A phenylalanine in a helical stretch of bacterial copper resistance protein C lay at the centre of the site addressed by this 125-residue nanobody. All structures and binding effects described here were computed, not measured, and may be mistaken.

Target sequence: MLLNRTSFVTLFAAGMLVSALAQAHPKLVSSTPAEGSEGAAPAKIELHFSENLVTQFSGAKLVMTAMPGMEHSPMAVKAAVSGGGDPKTMVITPASPLTAGTYKVDWRAVSSDTHPITGSVTFKVK

Starting nanobody: QVQLVESGGGVVQTGDSLMLSCTVSGHISSKSVLGWFRQTPRKQREFVAAITATGGAAIYGNSVKGRFTVSRDNAKNMVYLRMNSLKPEDTAVYFCAVPDGEFRDFWDYDDYDYWGQGTQVTVSS

Here is the predicted structure of the unmutated complex.
């Protein structure tokens, strides 16, 4: 075992580098508001991803799924989607202050590997 | 006024390569995503590839990934589709297209507003 320590490290490093490249898919790291949170109406929604985004292929939609005491079919909410200055951040800015209710952000993220990943974040506004 | 002209189509054999060109003129030529689509008779246009305005990223339909490459030269207002390892299933009229303004879904032909007239590619067995 002592004779091949360098060989093991080299093979491990090469294997780990390949694995790191294969894990280049964007993942949602955090959001504000957070998934499942309840709070005041945010002026903007931020999604933070693990990889730099290709903005022209990335985007999001904001929908309202419930009013207080009443669920309903998803209703589109006007919002602008932009970068946050940080290339890993997507910003969703509602066109008007959000009213009380349950909201869902349906997002699509594309990074340099060009494989689209989709997901959602749900939050409540009091 | 935006105009798109495809060229480079023709008849080739299975396994051959071919390069299509799209000449883009008008106000949005260097500021827009460009998509390539293809159509066979009695079918809707199928997404082939899209490239960002800068040429910094490209995305491909599953049936062509690994075989086709899209690139652009904004100084020449040209977009290229290099098609390698052609199959009879690639036989179609190929179109380039650009959206007017807000772009939502790069794979959806309904999101593109300006289209070329198309160029025929025929791949024989």
């Amino acid at each position: 075992m002592l004779l091949n320590r360098t060989s093991f490290v080299t093979l491990f490093a090469a294997g780990m580098l390949v694995s790191a490249l294969a894990q280049a898919h964007p993942k949602l790291v955090s959001s504000t508001p957070a998934e499942g949170s309840e709070g005041a109406a945010p002026a903007k929604i931020e999604l933070h991803f693990s990889e730099n985004l290709v903005t022209q292929f990335s985007g999001a939609k904001l929908v309202m799924t419930a009013m207080p005491g009443m669920e309903h079919s998803p209703m589109a909410v006007k919002a602008a989607v932009s970068g946050g200055g940080d290339p890993k951040t997507m910003v969703i800015t509602p066109a008007s202050p959000l009213t009380a209710g349950t909201y869902k952000v349906d997002w699509r993220a594309v990074s340099s590997d060009t494989h689209p990943i989709t997901g959602s974040v749900t939050f409540k506004v009091k | 006024q935006v105009q798109l002209v495809e060229s480079g189509g023709g008849v080739v054999q299975t396994g051959d390569s071919l390069m299509l060109s799209c000449t883009v003129s008008g106000h949005i030529s260097s500021k827009s995503v460009l998509g390539w689509f293809r159509q066979t008779p009695r079918k809707q246009r199928e997404f082939v590839a899209a490239i960002t305005a800068t040429g910094g990223a490209a995305i491909y339909g599953n049936s062509v990934k690994g075989r086709f490459t899209v690139s652009r030269d904004n100084a020449k207002n040209m977009v290229y589709l290099r098609m390698n390892s052609l199959k009879p299933e690639d036989t179609a009229v190929y179109f380039c297209a650009v959206p007017d303004g807000e772009f939502r879904d790069f794979w959806d032909y309904d999101d593109y507003d300006y289209w070329g007239q198309g160029t025929q590619v025929t791949v024989s067995s």

Numbering is sequential along each chain, with no antibody scheme. That phenylalanine, target F57, initially met binder V33, A50, T52, I59 and F106, drawn from all three binding loops (CDR1 to CDR3). Target R108 engaged binder R104, D105 and W107 in CDR3. Each variant was made from the template, meaning the best design up to that point.

## I59A

The I59A variant was predicted to bind the target worse. In CDR2, the isoleucine had rested against target F57, T114 and P116, and with alanine the nanobody could not be placed reliably. A methyl group probably could not reach across this largely nonpolar patch. The starting design remained the template.

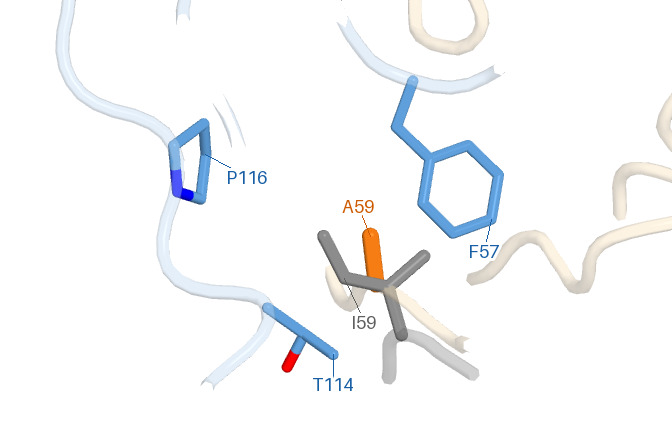
I59A beside target F57, T114 and P116, with the old side chain gray, the new one orange and target residues blue. Dashes in these pictures mark polar contacts in a single prediction; the text counts only contacts that most of the models share.

## A57Y and F106P

Scoring A57Y with F106P suggested far better binding. In CDR2, alanine had touched only target V54, whereas tyrosine also reached S112 and T114, plausibly because its ring covered more surface. In CDR3, proline took over the phenylalanine's contact with target F57.

Elsewhere, binder F103 gained packing against target T55, V81 and S82, while binder A50, T52 and I59 lost their hold on target F57, Q56 and P116, respectively. This variant could not divide the credit, and both mutations entered the template.

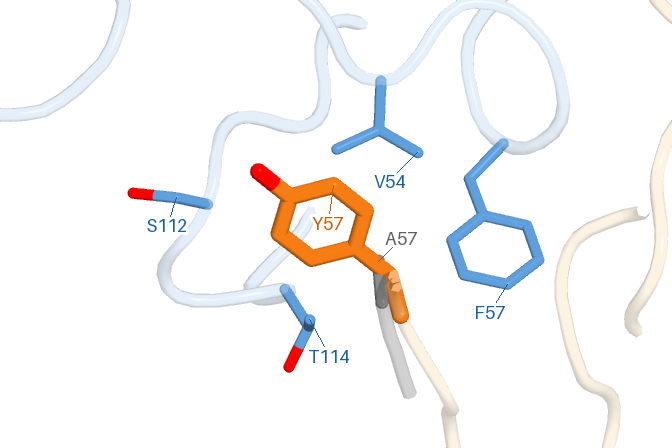
A57Y with target V54, F57, S112 and T114.

## D105F

Predicted binding with D105F worsened sharply. The CDR3 aspartate had packed against target R108 and formed a salt bridge with it, a pairing of opposite charges. Phenylalanine gave no dependable model of the complex. A bulky, nonpolar ring may have fitted poorly beside the arginine, though size and charge changed together. The template stayed as it was.

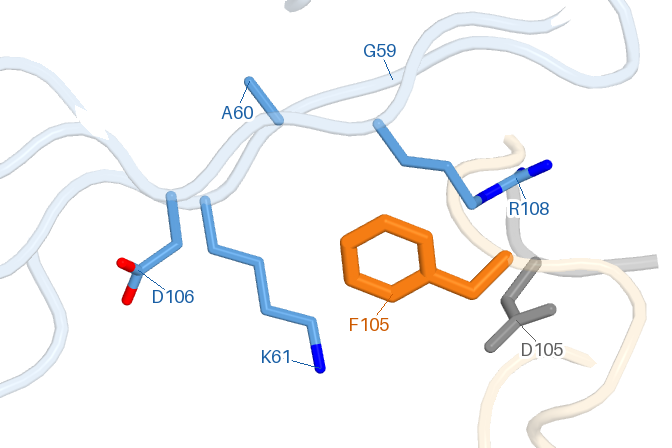
D105F with target G59, A60, K61, D106 and R108.

## K31N, E102P and F103Y

Computed affinity after K31N, E102P and F103Y improved. In CDR1, lysine had only grazed target Q56, while N31 made a backbone hydrogen bond to it. Binder position 102 in CDR3 had no stable contact before or after.

Binder Y103 kept the ring's packing on target T55, G59, V81 and S82, gave up packing on S58 and G83, and hydrogen-bonded to the G83 backbone. Tyrosine's hydroxyl allows such a bond without sacrificing the ring. Either new bond may have helped, and all three mutations were carried forward.

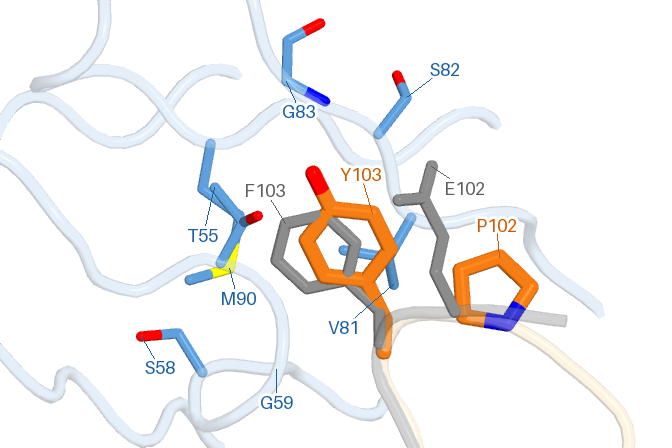
F103Y and E102P with target T55, S58, G59, V81, S82, G83 and M90.

## Y103I and R104I

Owing to Y103I and R104I, the modelled complex weakened. Binder I103 merely brushed target Q56, having lost the tyrosine's broad packing and hydrogen bond, and binder W107 slipped off target V110. Binder I104 preserved the backbone hydrogen bond to target R108. The missing ring seemed the likelier cause, but the mutations were not separated, and neither was kept.

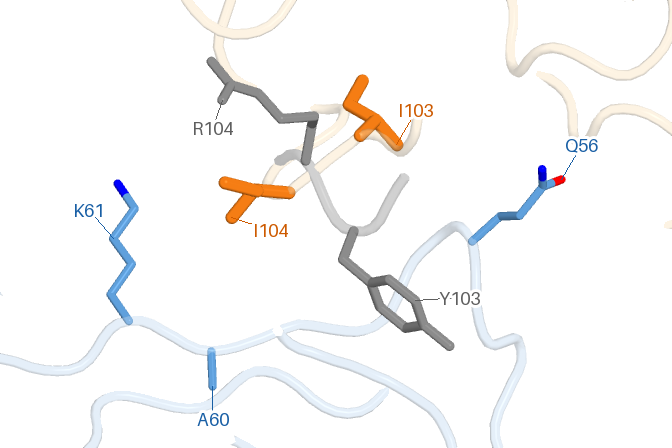
Y103I and R104I with target Q56, A60 and K61, the old binder laid onto the new pose.

## D105N

The D105N variant was predicted to bind the target better, and became the template. Asparagine still lay against target R108 but gave up the salt bridge, so the contacts did not explain the gain. One possibility is that a neutral amide costs less to strip of water than a charged carboxylate. In hindsight, the trouble with phenylalanine here was more likely its bulk or nonpolar character than the lost charge.

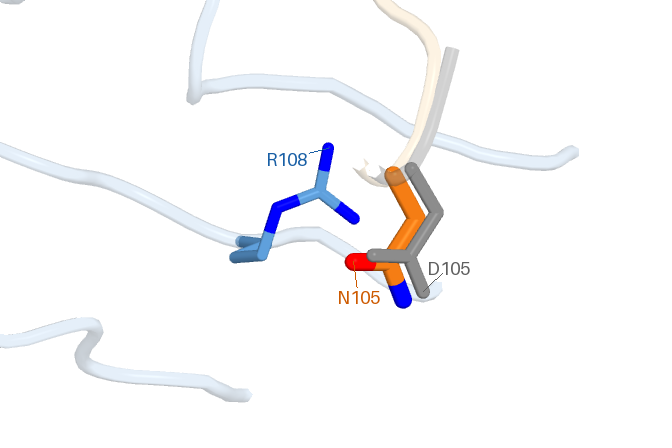
D105N beside target R108.

## D111N

Scoring D111N suggested far poorer binding. This CDR3 aspartate had no persistent contact with the target, yet its replacement left no trustworthy bound arrangement. The contacts offered no explanation, although the aspartate might have supported the loop's shape. The same chemical swap had thus gone opposite ways at two positions in one loop. The template retained D111.

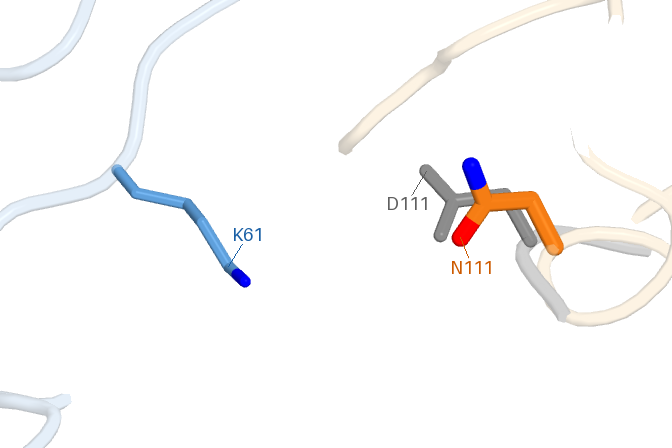
D111N with target K61.

## S32A

Modelled binding with S32A worsened. Serine and alanine at this CDR1 position both just skimmed target Q56, so no change in contacts accounted for the result. The hydroxyl may have helped organize the loop, and serine stayed.

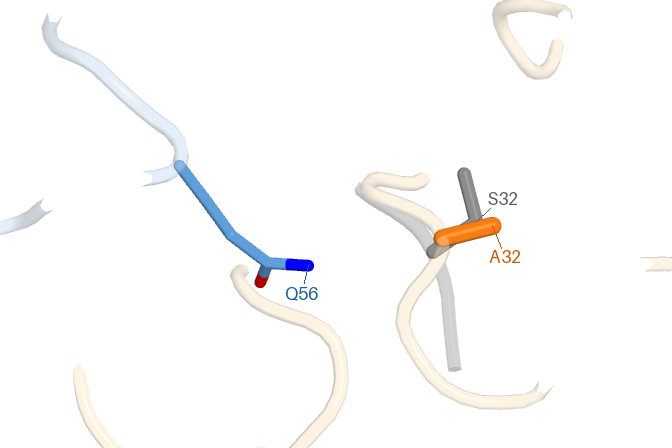
S32A beside target Q56.

## A53N, R104L and W107Y

Predicted affinity after A53N, R104L and W107Y was greatly reduced. In CDR2, N53 lost the backbone hydrogen bond that alanine had made to target Q56. In CDR3, tryptophan had covered target R108, V110 and P116, but tyrosine scarcely reached P116. Binder I59 also parted from target T114.

There were gains too. Binder L104 kept the bond to target R108 and added a backbone-to-backbone bond with target S58, binder Y103 formed another with target T55, and binder A50 met target F57. These apparently could not offset the losses, and none of the mutations was kept.

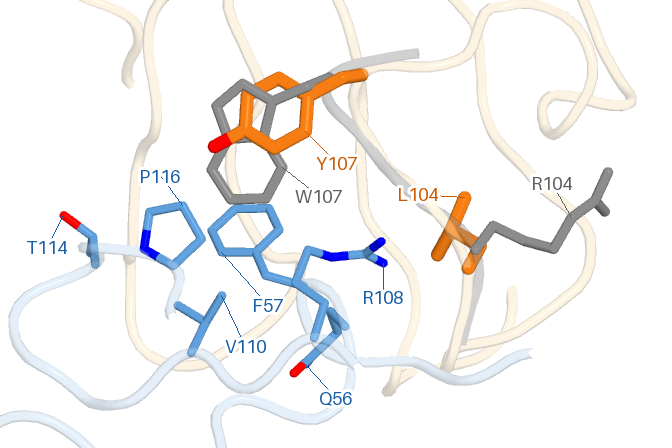
W107Y and R104L with target Q56, F57, R108, V110, T114 and P116.

## R104L

Owing to R104L alone, the complex was expected to weaken. The backbone hydrogen bond to target R108 survived, as it had with isoleucine, but binder Y57 lost target T114 and binder Y103 lost the contact it had in the template with target M90. Arginine may therefore have helped position other parts of the interface, even though its own bond did not require that side chain. It remained in the template.

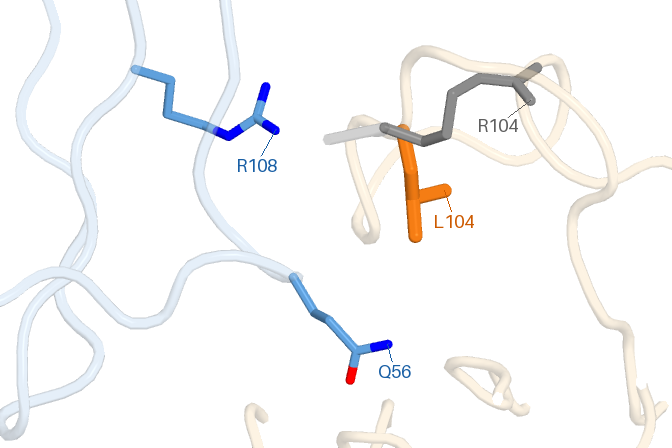
R104L with target Q56 and R108.

## A50S, I59A and Y103T

The variant combining A50S, I59A and Y103T was predicted to bind far worse, and yielded no credible placement on the target. In CDR2, A50 had lightly touched target F57, and I59 had packed against target F57 and T114. Binder Y103 had spanned target T55, G59, V81, S82 and M90 while bonding to G83. Shortening two packing side chains probably undermined two patches at once, although only I59A had been tested alone. The template was unchanged.

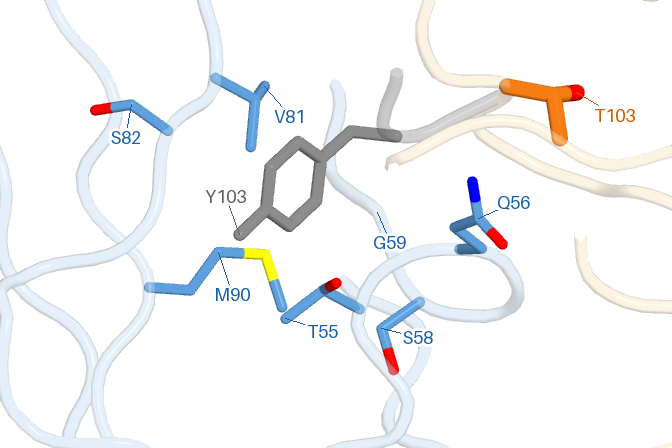
Y103T with target T55, Q56, S58, G59, V81, S82 and M90, the variant laid onto the earlier design's pose.

## D100E

Scoring D100E suggested essentially unchanged binding. Neither acid at this CDR3 position made lasting contact with the target. Glutamate keeps the charge and adds one methylene group, which the loop seemed to accommodate. With no clear gain, the template kept aspartate.

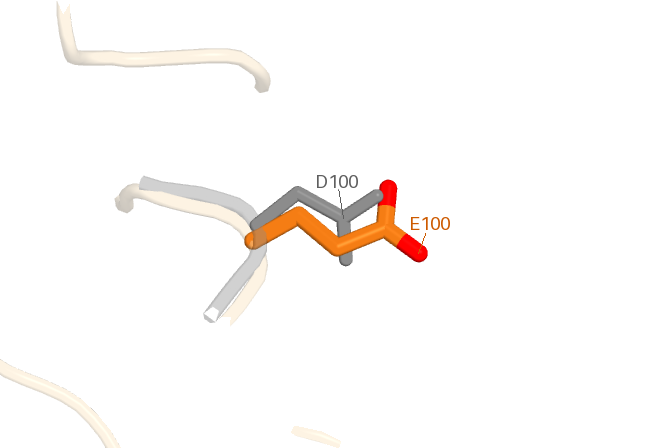
D100E, with no target residue close enough to be drawn.

## W107Y

Computed binding with W107Y alone worsened greatly. Tyrosine held on to target P116 but lost the tryptophan's packing against target R108 and V110. Tryptophan's fused rings offer a broad face that suits both arginine and aliphatic side chains, and a single ring was probably too small to span this patch. Even an exchange between aromatics could be costly, so W107 stayed.

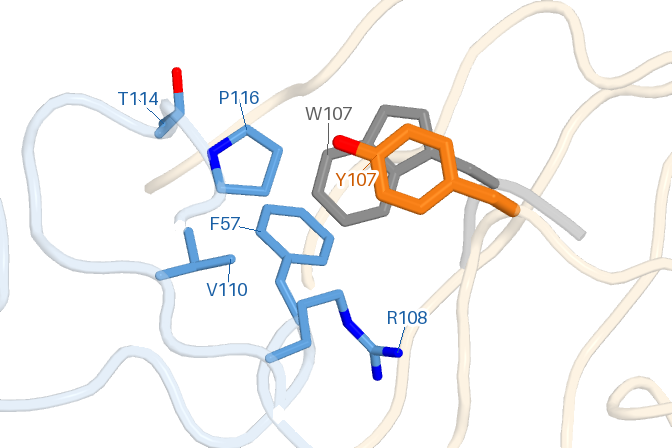
W107Y with target F57, R108, V110, T114 and P116.

## P106F

Expected affinity after P106F, a return to the starting residue, fell steeply. Both residues packed against target F57, but their neighbours behaved differently. Binder W107 lost target V110 and P116, binder N105 traded packing on target R108 for a hydrogen bond, and binder A50 gained contact with target F57.

Proline restricts the backbone and may have held CDR3 in a shape that seated the tryptophan. This reversal isolated its value within the template, where it remained.

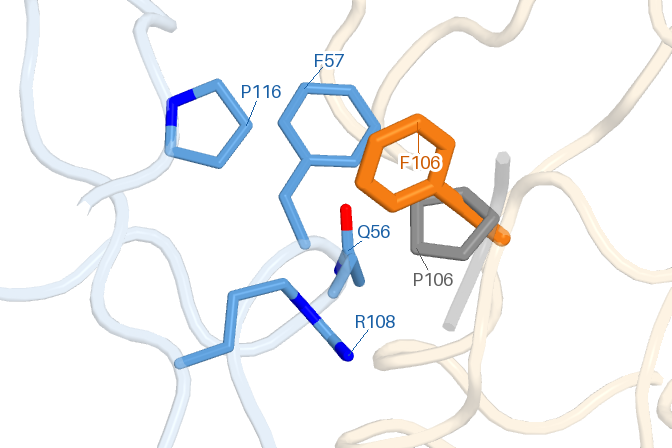
P106F with target Q56, F57, R108 and P116.

## T54S, D100E and W107Y

Owing to T54S, D100E and W107Y, the predicted complex weakened. Binder positions 54 in CDR2 and 100 in CDR3 had no stable target contact in either form. Binder Y107 again kept only target P116, and binder I59 lost target T114.

Meanwhile, target T55 gained packing from binder P102 and a backbone-to-backbone bond with binder Y103. These may explain why the loss was milder than with W107Y alone, but neither accompanying mutation could be credited individually. All three were left behind.

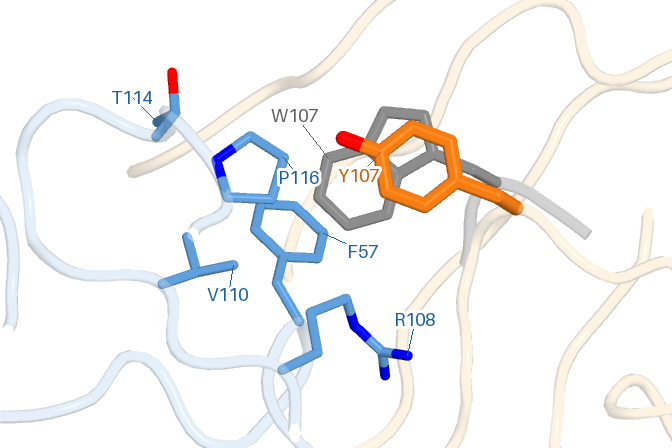
W107Y in the triple variant, with target F57, R108, V110, T114 and P116.

## Y57N and A58G

The variant with Y57N and A58G was modelled as binding far worse. The CDR2 tyrosine had lain across target V54, S112 and T114, whereas asparagine made only glancing contact with target F57, S112 and T114. Binder A58 had brushed target F57 and T114, and glycine brushed only the latter.

Binder A53 also lost its bond to target Q56, and binder Y103 its packing on target G59. Both the missing ring and glycine's flexibility could have unsettled CDR2. Neither mutation was adopted.

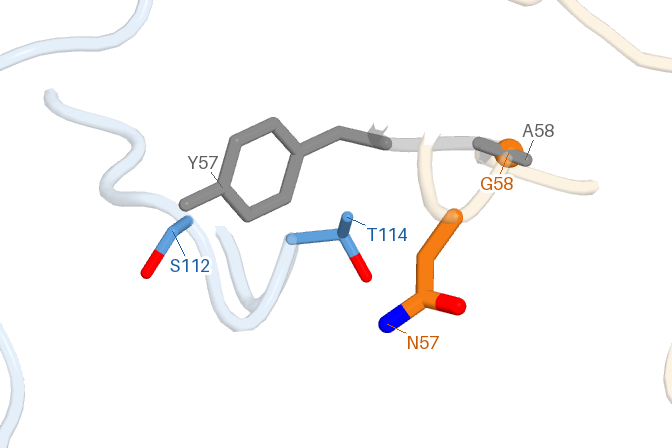
Y57N and A58G with target S112 and T114, the old binder laid onto the new pose.

## D100E, R104L and W107Y

Scoring D100E, R104L and W107Y together suggested much poorer binding. Binder E100 made no consistent contact, and L104 kept the backbone bond to target R108. This time binder Y107 reached target R108 as well as P116, but still missed V110. Binder A50 gained target F57, while binder Y103 lost target M90. The result agreed with the separate penalties for R104L and W107Y, and the template stood.

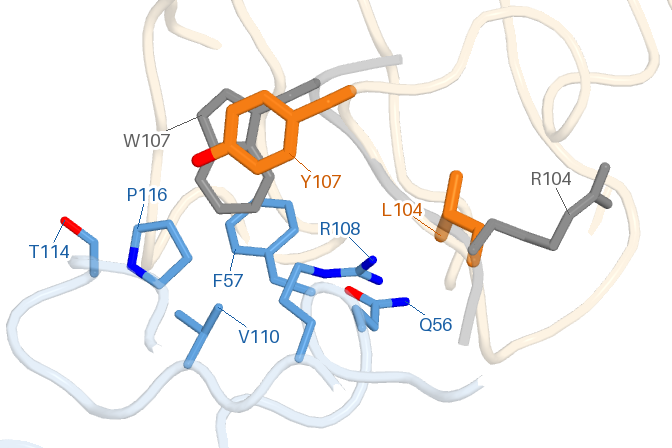
W107Y and R104L beside target Q56, F57, R108, V110, T114 and P116.

## The final design and its target

The best design was the template reached with D105N. It carried K31N, A57Y, E102P, F103Y, D105N and F106P, had a confidently modelled interface, and was predicted to bind far better than the starting nanobody.

Final sequence: QVQLVESGGGVVQTGDSLMLSCTVSGHISSNSVLGWFRQTPRKQREFVAAITATGGYAIYGNSVKGRFTVSRDNAKNMVYLRMNSLKPEDTAVYFCAVPDGPYRNPWDYDDYDYWGQGTQVTVSS

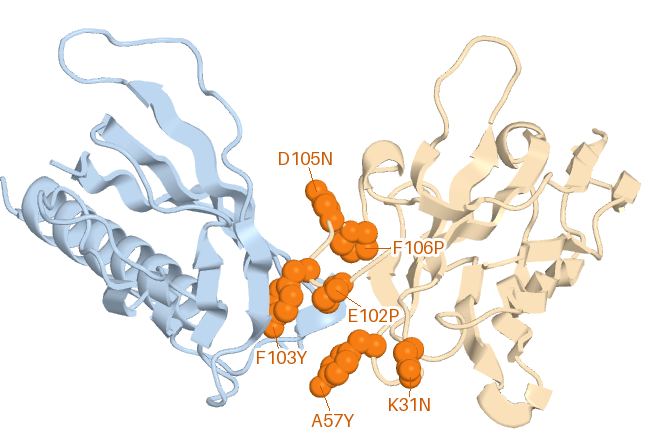
The whole final complex, with the target pale blue, the binder pale orange and the side chains that differ from the start as orange spheres.

The predictions favored a largely nonpolar surround for target F57, supplied by binder V33, T52, I59 and P106, with backbone hydrogen bonds from binder N31 and A53 to target Q56. Around this centre they favored broad aromatic side chains: binder Y57 over target V54, S112 and T114, binder Y103 across the patch around target V81 and bonded to the G83 backbone, and binder W107 over target R108, V110 and P116. Beside target R108, they preferred arginine at binder position 104, a small neutral amide at 105 and proline at 106.

They disfavored shrinking binder I59 or W107, variants that removed the rings at binder positions 57 or 103, and phenylalanine at 105 or 106. They also favored leaving binder S32 and D111 alone, since small changes there reduced predicted binding despite little or no contact with the target.